Target: HTH domain-containing protein from Bacteroides fragilis

Target sequence: MKTLDRIRKIVQLHKLIQTERTGSSKKLSFSLNLSQRTVQLYLDELRDMGAEVLYDQIRCTYYYKNRFDIEFHLSIVVEEKNK

Starting binder sequence: SSSESLEEIELIMKLAVLMLYREYERGKEPFDEDTYNEIVEEIEEEYKDDPEKAERAKEIFKKEWEKVKEKIKQ

Structure prediction before any mutation:
Amino acid sequence: MKTLDRIRKIVQLHKLIQTERTGSSKKLSFSLNLSQRTVQLYLDELRDMGAEVLYDQIRCTYYYKNRFDIEFHLSIVVEEKNK
Amino acid sequence: SSSESLEEIELIMKLAVLMLYREYERGKEPFDEDTYNEIVEEIEEEYKDDPEKAERAKEIFKKEWEKVKEKIKQ
Repeated sequence: MKTLDRIRKIVQLHKLIQTERTGSSKKLSFSLNLSQRTVQLYLDELRDMGAEVLYDQIRCTYYYKNRFDIEFHLSIVVEEKNK
Repeated sequence: SSSESLEEIELIMKLAVLMLYREYERGKEPFDEDTYNEIVEEIEEEYKDDPEKAERAKEIFKKEWEKVKEKIKQ
């Protein structure tokens, strides 16, 4: 998979988690055209960036427990180094 | 790709640079000319049917790339 293809899928996953509309990892696998293993790897990449990603079995969705935004995270990294 | 909004393109480019910065934090040196050119080529291929999106994506990628490179030099 090319670099941008992977990045695009992670952004799509992030947006679904933000809006709490993911479904289970199996449904995400179909929605993103990825294996379930790859879905878990991308969830782990988001966690490595500081996201607390949890699964709500009643609503059948992943969600962020903390406020996590890719654009905000990148801004923090840049600002921290300058200060 | 053809259905992506400008906001989604911005997030994609910023995340691409962020992931390179994380590799740098792990002791690698990903901010080199070959890596830059490779990603620019991917952008041009991805958006070849929409030149305005291609140019906007390259502009965002270049801007974020340079911001992080300058930060690393400090």

All structures and binding outcomes here are computed predictions, and none has been measured experimentally.

## Trial 1

L18->E replaces a leucine in the binder's first helix that lies against target M49, H73 and L74. The edit is expected to help, and it becomes part of the baseline. E18 retains only L74, while binder R26 gains a salt bridge to target E45 and binder I39 reaches target T3. The reduced contact at position 18 does not itself explain the gain, which may come from these adjustments elsewhere.

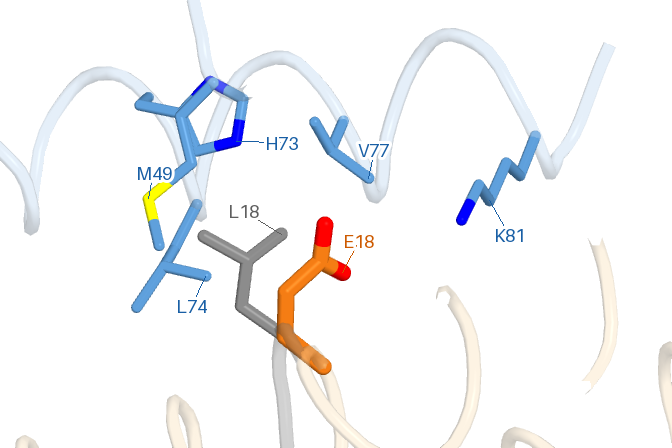
L18->E beside target M49, H73 and L74, with the old side chain in gray, the new one in orange and target residues in blue. Dashes in these pictures mark polar contacts in a single prediction; the text follows the consensus of the predictions, so the two can differ.

## Trial 2

L15->A shortens a first-helix side chain that rests on target I7, M49 and I70. This is expected to hurt badly, and the baseline stands. Alanine only grazes target I7, V11 and I70. With glutamate at binder position 18, the edit probably leaves too little nonpolar bulk against the patch around target M49.

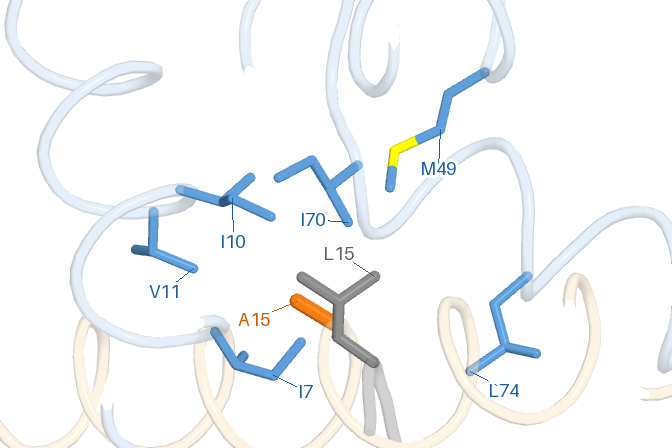
L15->A with target I7, V11, M49 and I70.

## Trial 3

E45->D alters a residue in the binder's second helix that just brushes target K2. Predicted binding is essentially unchanged, so the edit is not kept. D45 forms a salt bridge with K2, but a charge pair at the edge of an interface may gain little over contact with water.

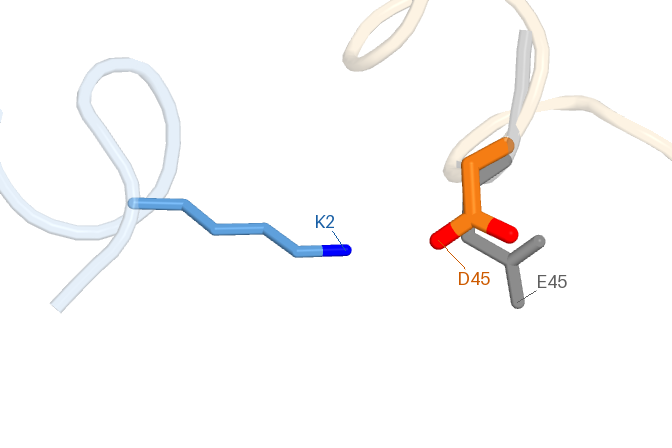
E45->D next to target K2.

## Trial 4

The edits are R22->L + E42->S + E45->S. Binder R22 contacts target D48 and M49 and hydrogen-bonds to the D48 backbone. Binder E42 lies along target K2, T3 and L4, bonding to the backbone of the latter two, and binder E45 skims K2.

The set is expected to hurt considerably and is dropped. L22 only grazes target M49, S42 meets target M1 and L4, and S45 has no lasting contact. Losing the backbone hydrogen bonds is a plausible cause, though no edit is isolated.

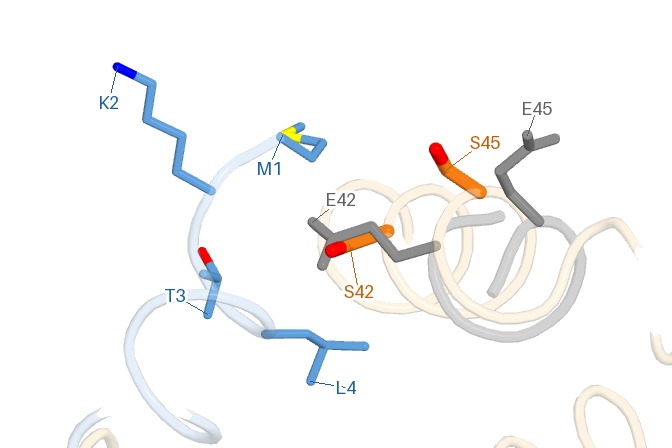
E42->S and E45->S with target M1, K2, T3 and L4.

## Trial 5

In L11->T + L15->A + P51->E, binder L11 starts against target V11, I70 and E71, and L15 against target I7, M49 and I70. P51, in the third helix, has no persistent target contact.

A large loss in binding is expected, and the baseline is retained. T11 disengages, A15 barely reaches target I7 and V11, and E51 stays clear. L15->A alone is already costly on this baseline, so the other edits cannot be judged separately.

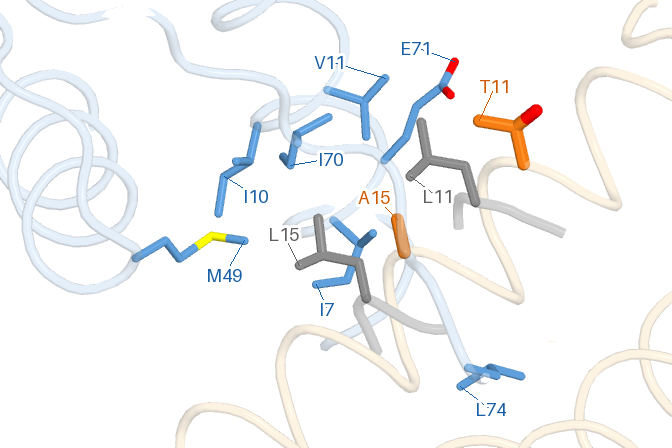
L11->T and L15->A with target I7, V11, M49, I70 and E71.

## Trial 6

I12->F + E18->P + E46->Y changes binder residues that contact target I7 and R8 (I12), touch target L74 (E18) and form a salt bridge with R8 (E46).

Together they are expected to hurt severely, and none is kept. F12 retains only R8, P18 meets target L74 and V78, and Y46 trades the salt bridge for a hydrogen bond. Binder E4 also loses its salt bridge to R8. Weaker charge pairing may contribute, as may proline, which lacks the backbone NH that a helix needs.

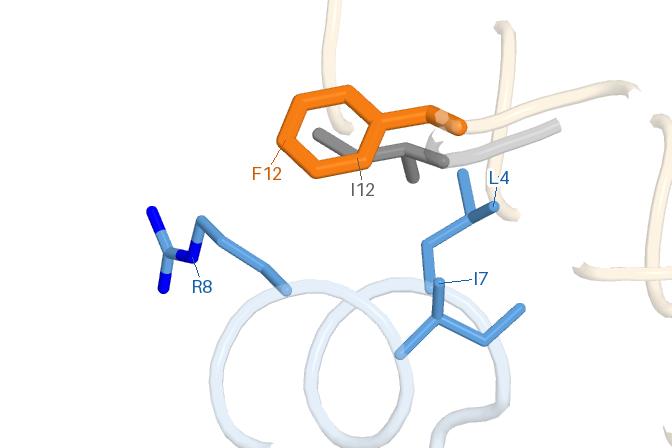
I12->F with target L4, I7 and R8.

## Trial 7

I12->D + Y21->D + K71->D puts an aspartate in each of three binder positions. I12 lies against target I7 and R8, Y21 brushes target K81, and K71 sits against K81 despite their like charges.

The combination is expected to hurt and is set aside. D12 keeps I7 and forms a salt bridge with R8, D21 forms one with K81, and D71 only skims K81. Binder M13 loses target L4. The new charge pairs may not repay the cost of removing nonpolar surface and placing aspartate, a poor helix former, in helices.

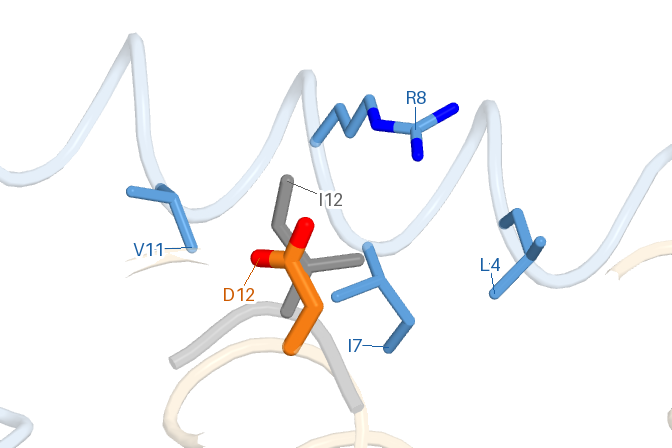
I12->D with target L4, I7, R8 and V11.

## Trial 8

The trial combines L15->A + R22->V + K67->R. Binder L15 contacts target I7, M49 and I70, R22 contacts target M49 and bonds to the D48 backbone, and K67 has no stable partner.

These edits are expected to hurt greatly, leaving the baseline as it is. The binder shifts on the target. A15 holds only I70, V22 touches D48 and M49 without the hydrogen bond, and R67 remains unengaged. Pairing A15 with E18, as in trial 2, could account for the loss.

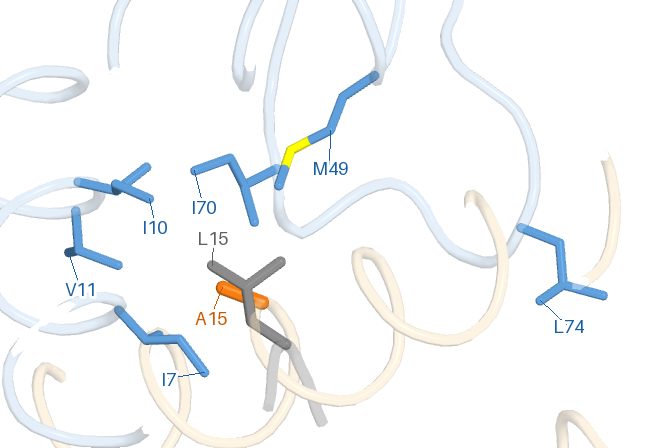
L15->A with target I7, I10, M49 and I70.

## Trial 9

K14->L replaces a first-helix lysine that lightly touches target L74. The substitution is expected to hurt and is not adopted. Leucine makes the same faint contact, so its hydrophobicity buys no extra packing there. The contacts offer no clear reason for the loss.

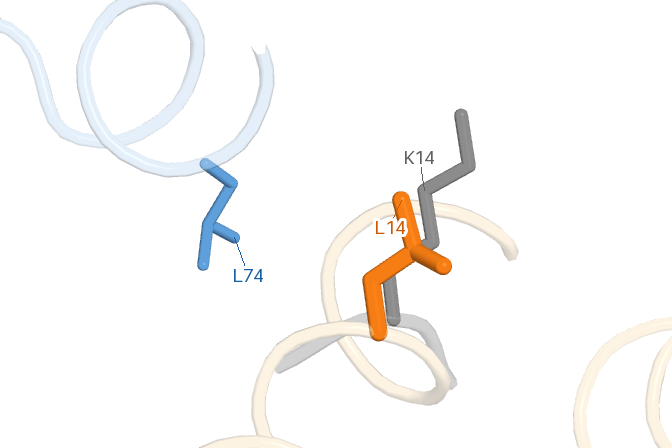
K14->L beside target L74.

## Trial 10

S1->Q + E18->Y + Y21->D involves the binder's N-terminal residue, which skims target R8, along with E18, which touches target L74, and Y21, which grazes target K81.

Weaker binding is expected, and the edits are discarded. Q1 still skims R8, Y18 meets target M49 instead of L74, and D21 loses contact. Binder L15 no longer reaches M49, which suggests that bulky residues at 15 and 18 compete for room, although the tyrosine is not tested alone.

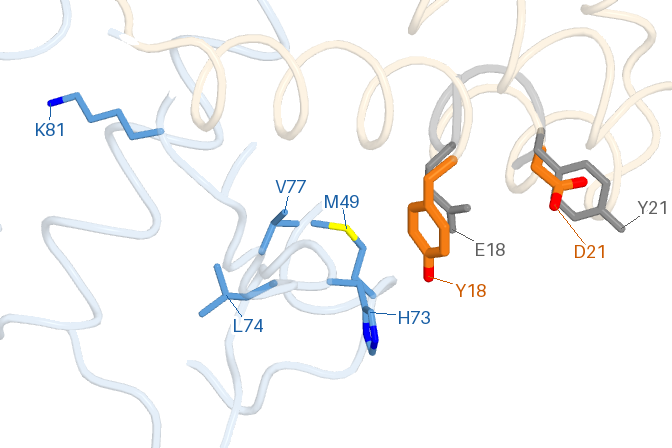
E18->Y and Y21->D with target M49, H73, L74 and K81.

## Trial 11

E42->H changes the second-helix glutamate that lies along target K2, T3 and L4 and hydrogen-bonds to the T3 and L4 backbone. This edit is expected to hurt, so E42 stays. Histidine contacts target M1 and L4, bonds to the M1 backbone instead, and the binder settles in a different position. A carboxylate probably suits this site because it can accept hydrogen bonds from the free NH groups at the start of the target's helix.

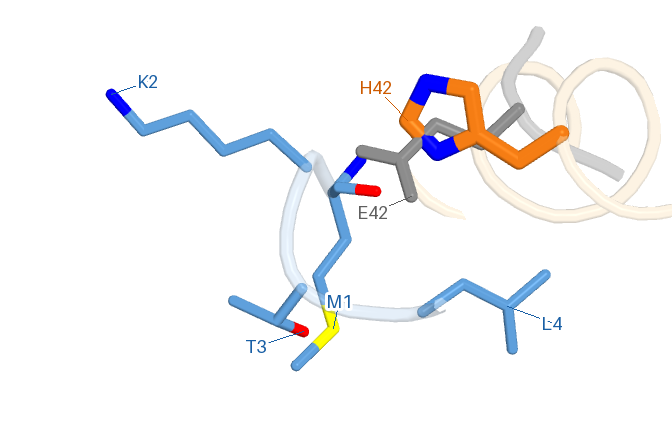
E42->H with target M1, K2, T3 and L4.

## Trial 12

In E18->D + Y47->V, binder E18 initially touches target L74, and binder Y47 hydrogen-bonds to target R8. The pair is expected to make little difference and is not carried forward. D18 keeps L74 and adds a hydrogen bond to target H73, while V47 makes no lasting contact. Either both edits matter little or their effects offset each other.

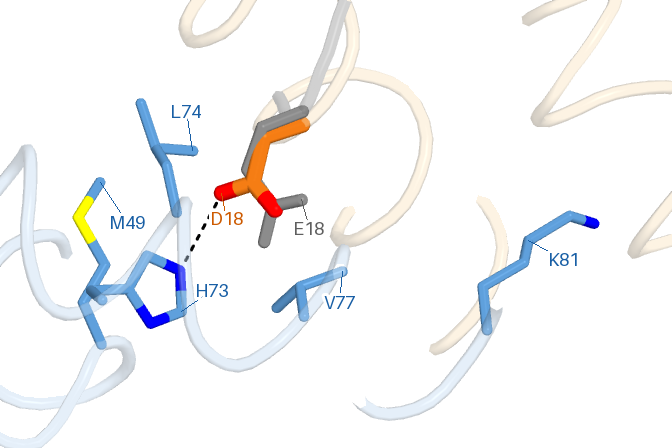
E18->D with target M49, H73 and L74.

## Trial 13

L15->A + E18->L shrinks the binder residue contacting target I7, M49 and I70, and restores the starting leucine in place of the glutamate touching target L74.

This pair is expected to help and forms the new baseline. A15 rests on I70, and L18 again covers target M49, H73 and L74. The design now differs from the start only by L15->A, an edit predicted to be very damaging alongside E18. The two positions therefore appear coupled. A leucine at either can cover M49, whereas leucines at both may crowd the interface, and having neither may leave it underfilled.

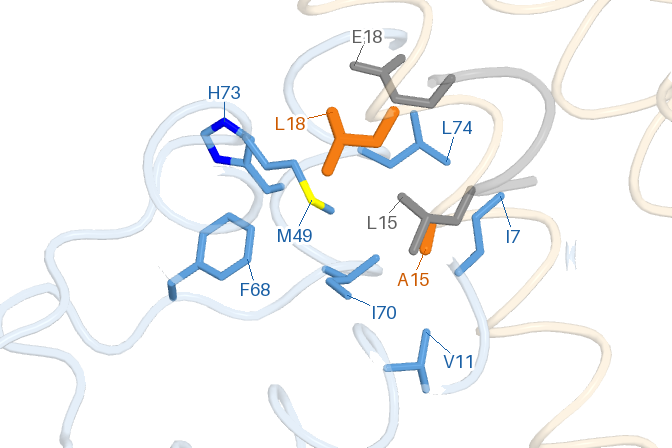
L15->A and E18->L with target I7, M49, I70, H73 and L74.

## Trial 14

The edits are M19->W + E23->A + V68->I. Binder M19, a helical turn beyond A15, contacts target I7, I10 and M49. E23 has no regular contact, and V68 in the third helix brushes target L74 and V78.

Stronger binding is expected, and all three edits enter the baseline. W19 keeps the methionine's partners, extends to target E45, L46 and I70, and hydrogen-bonds to E45. A23 stays clear, and I68 adds a light touch on target V77. The indole plausibly fills the nonpolar patch more completely while its NH finds an acceptor, but its contribution is not isolated.

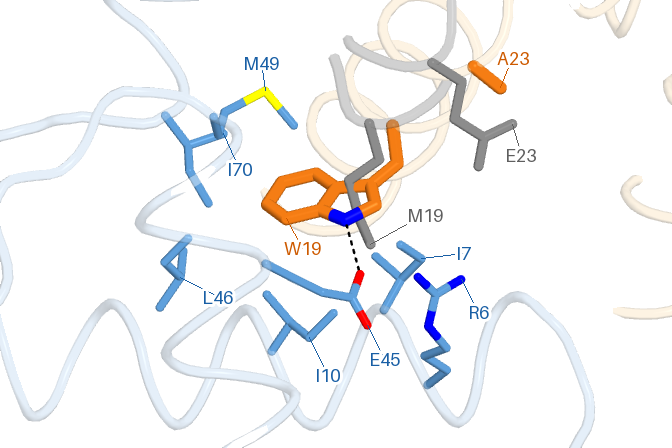
M19->W and E23->A with target I7, I10, E45, L46, M49 and I70.

## Trial 15

E10->R + I68->V reverses a binder charge close to the like-charged target E71 and trims a residue that grazes target L74, V77 and V78. No appreciable change is expected, and the baseline holds. R10 only skims E71, forming no salt bridge, and V68 loses the faint V77 contact. Unless the effects cancel, this suggests that I68 adds little to the gain in trial 14.

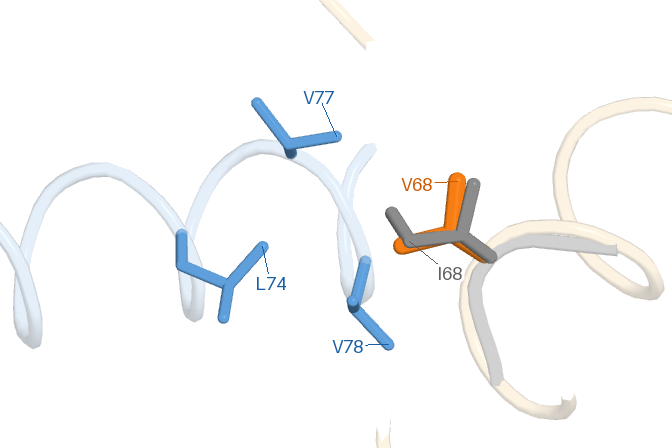
I68->V with target L74, V77 and V78.

## Trial 16

E10->R + K14->T changes two binder residues near target E71. E10 is close to it, while on this baseline K14 forms a salt bridge with it and also contacts target L74.

The pair is expected to hurt substantially and is rejected. Both new residues meet target F72 instead, the salt bridge disappears, binder L11 loses target K15 and E71, and A15 loses target I70. Since R10 appears tolerated in trial 15, suspicion falls on T14 or on the combination.

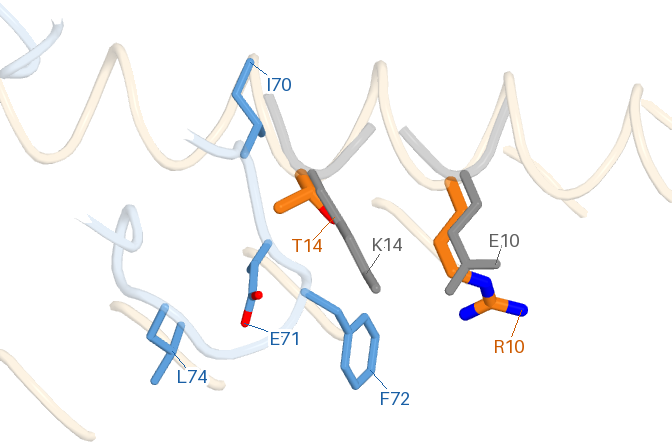
E10->R and K14->T with target I70, E71, F72 and L74.

## Trial 17

In K14->T + E64->F + I68->V, binder K14 begins against target L74 and salt-bridged to target E71. Binder E64 skims L74, and I68 skims target L74, V77 and V78.

The edits are expected to hurt, and the baseline is unchanged. T14 touches E71 and L74 without the salt bridge, F64 rests against L74, and V68 loses V77. Binder K71 also loses V77, and W19 loses target I70. The missing lysine charge may contribute, consistent with trial 16, though the effect cannot be assigned to one edit.

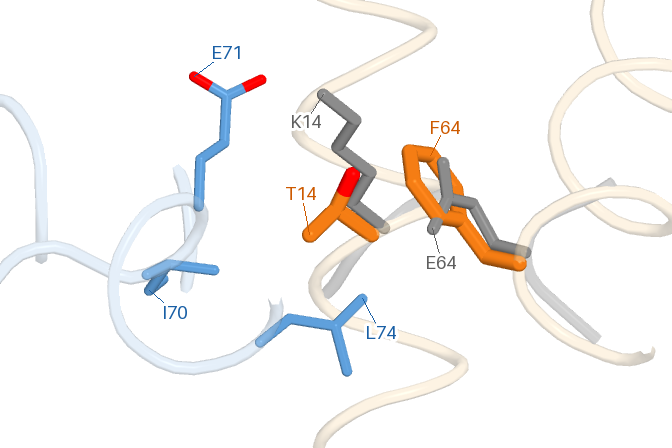
K14->T and E64->F with target I70, E71 and L74.

## Trial 18

R22->V replaces a first-helix arginine that now contacts only target M49. The outcome is expected to be about neutral, and R22 is retained. Valine touches target D48 and M49, while binder W19 gains target T3 and R6 but loses I10, L46 and I70. These exchanges may balance out, and arginine seems dispensable on this baseline.

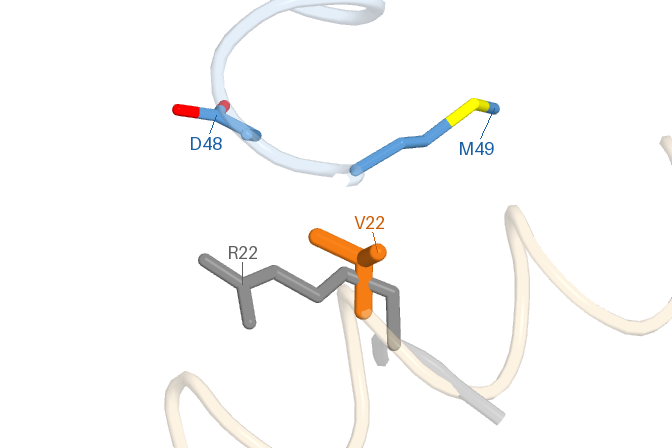
R22->V with target D48 and M49.

## What the predictions favor

The best design, from trial 14, carries L15->A + M19->W + E23->A + V68->I. It has a confidently modelled interface and is predicted to bind far better than the start.

Final binder sequence: SSSESLEEIELIMKAAVLWLYRAYERGKEPFDEDTYNEIVEEIEEEYKDDPEKAERAKEIFKKEWEKIKEKIKQ

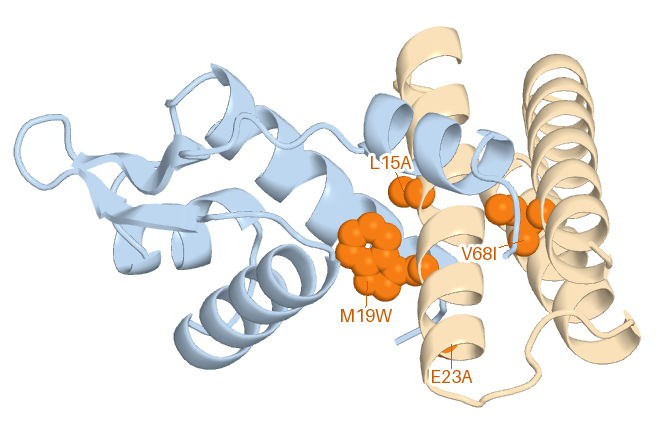
The final complex, with the target in pale blue, the binder in pale orange and side chains that differ from the start as orange spheres.

The predictions favor a well-fitted nonpolar face on the binder's first helix. Binder L11 and I12 cover target V11, a small A15 meets target I70, and L18 spans target M49, H73 and L74. The large W19 lies against target I7, I10, L46, M49 and I70 and hydrogen-bonds to target E45.

Around this core, the favored design has glutamate at binder position 42 to bond with the target T3 and L4 backbone, and lysine at 14 to pair with target E71. It also keeps acidic residues at 4 and 46 beside target R8, and K71 against target V77 and V78, though these are not tested individually. Binder positions 10, 22, 45 and 68 appear more tolerant.

The predictions argue against giving up leucine at both 15 and 18, and less strongly against keeping it at both. They also disfavor the replacements tried for K14 and E42, and the combinations that include proline at 18 or several new aspartates. An extra peripheral salt bridge alone brings no predicted gain.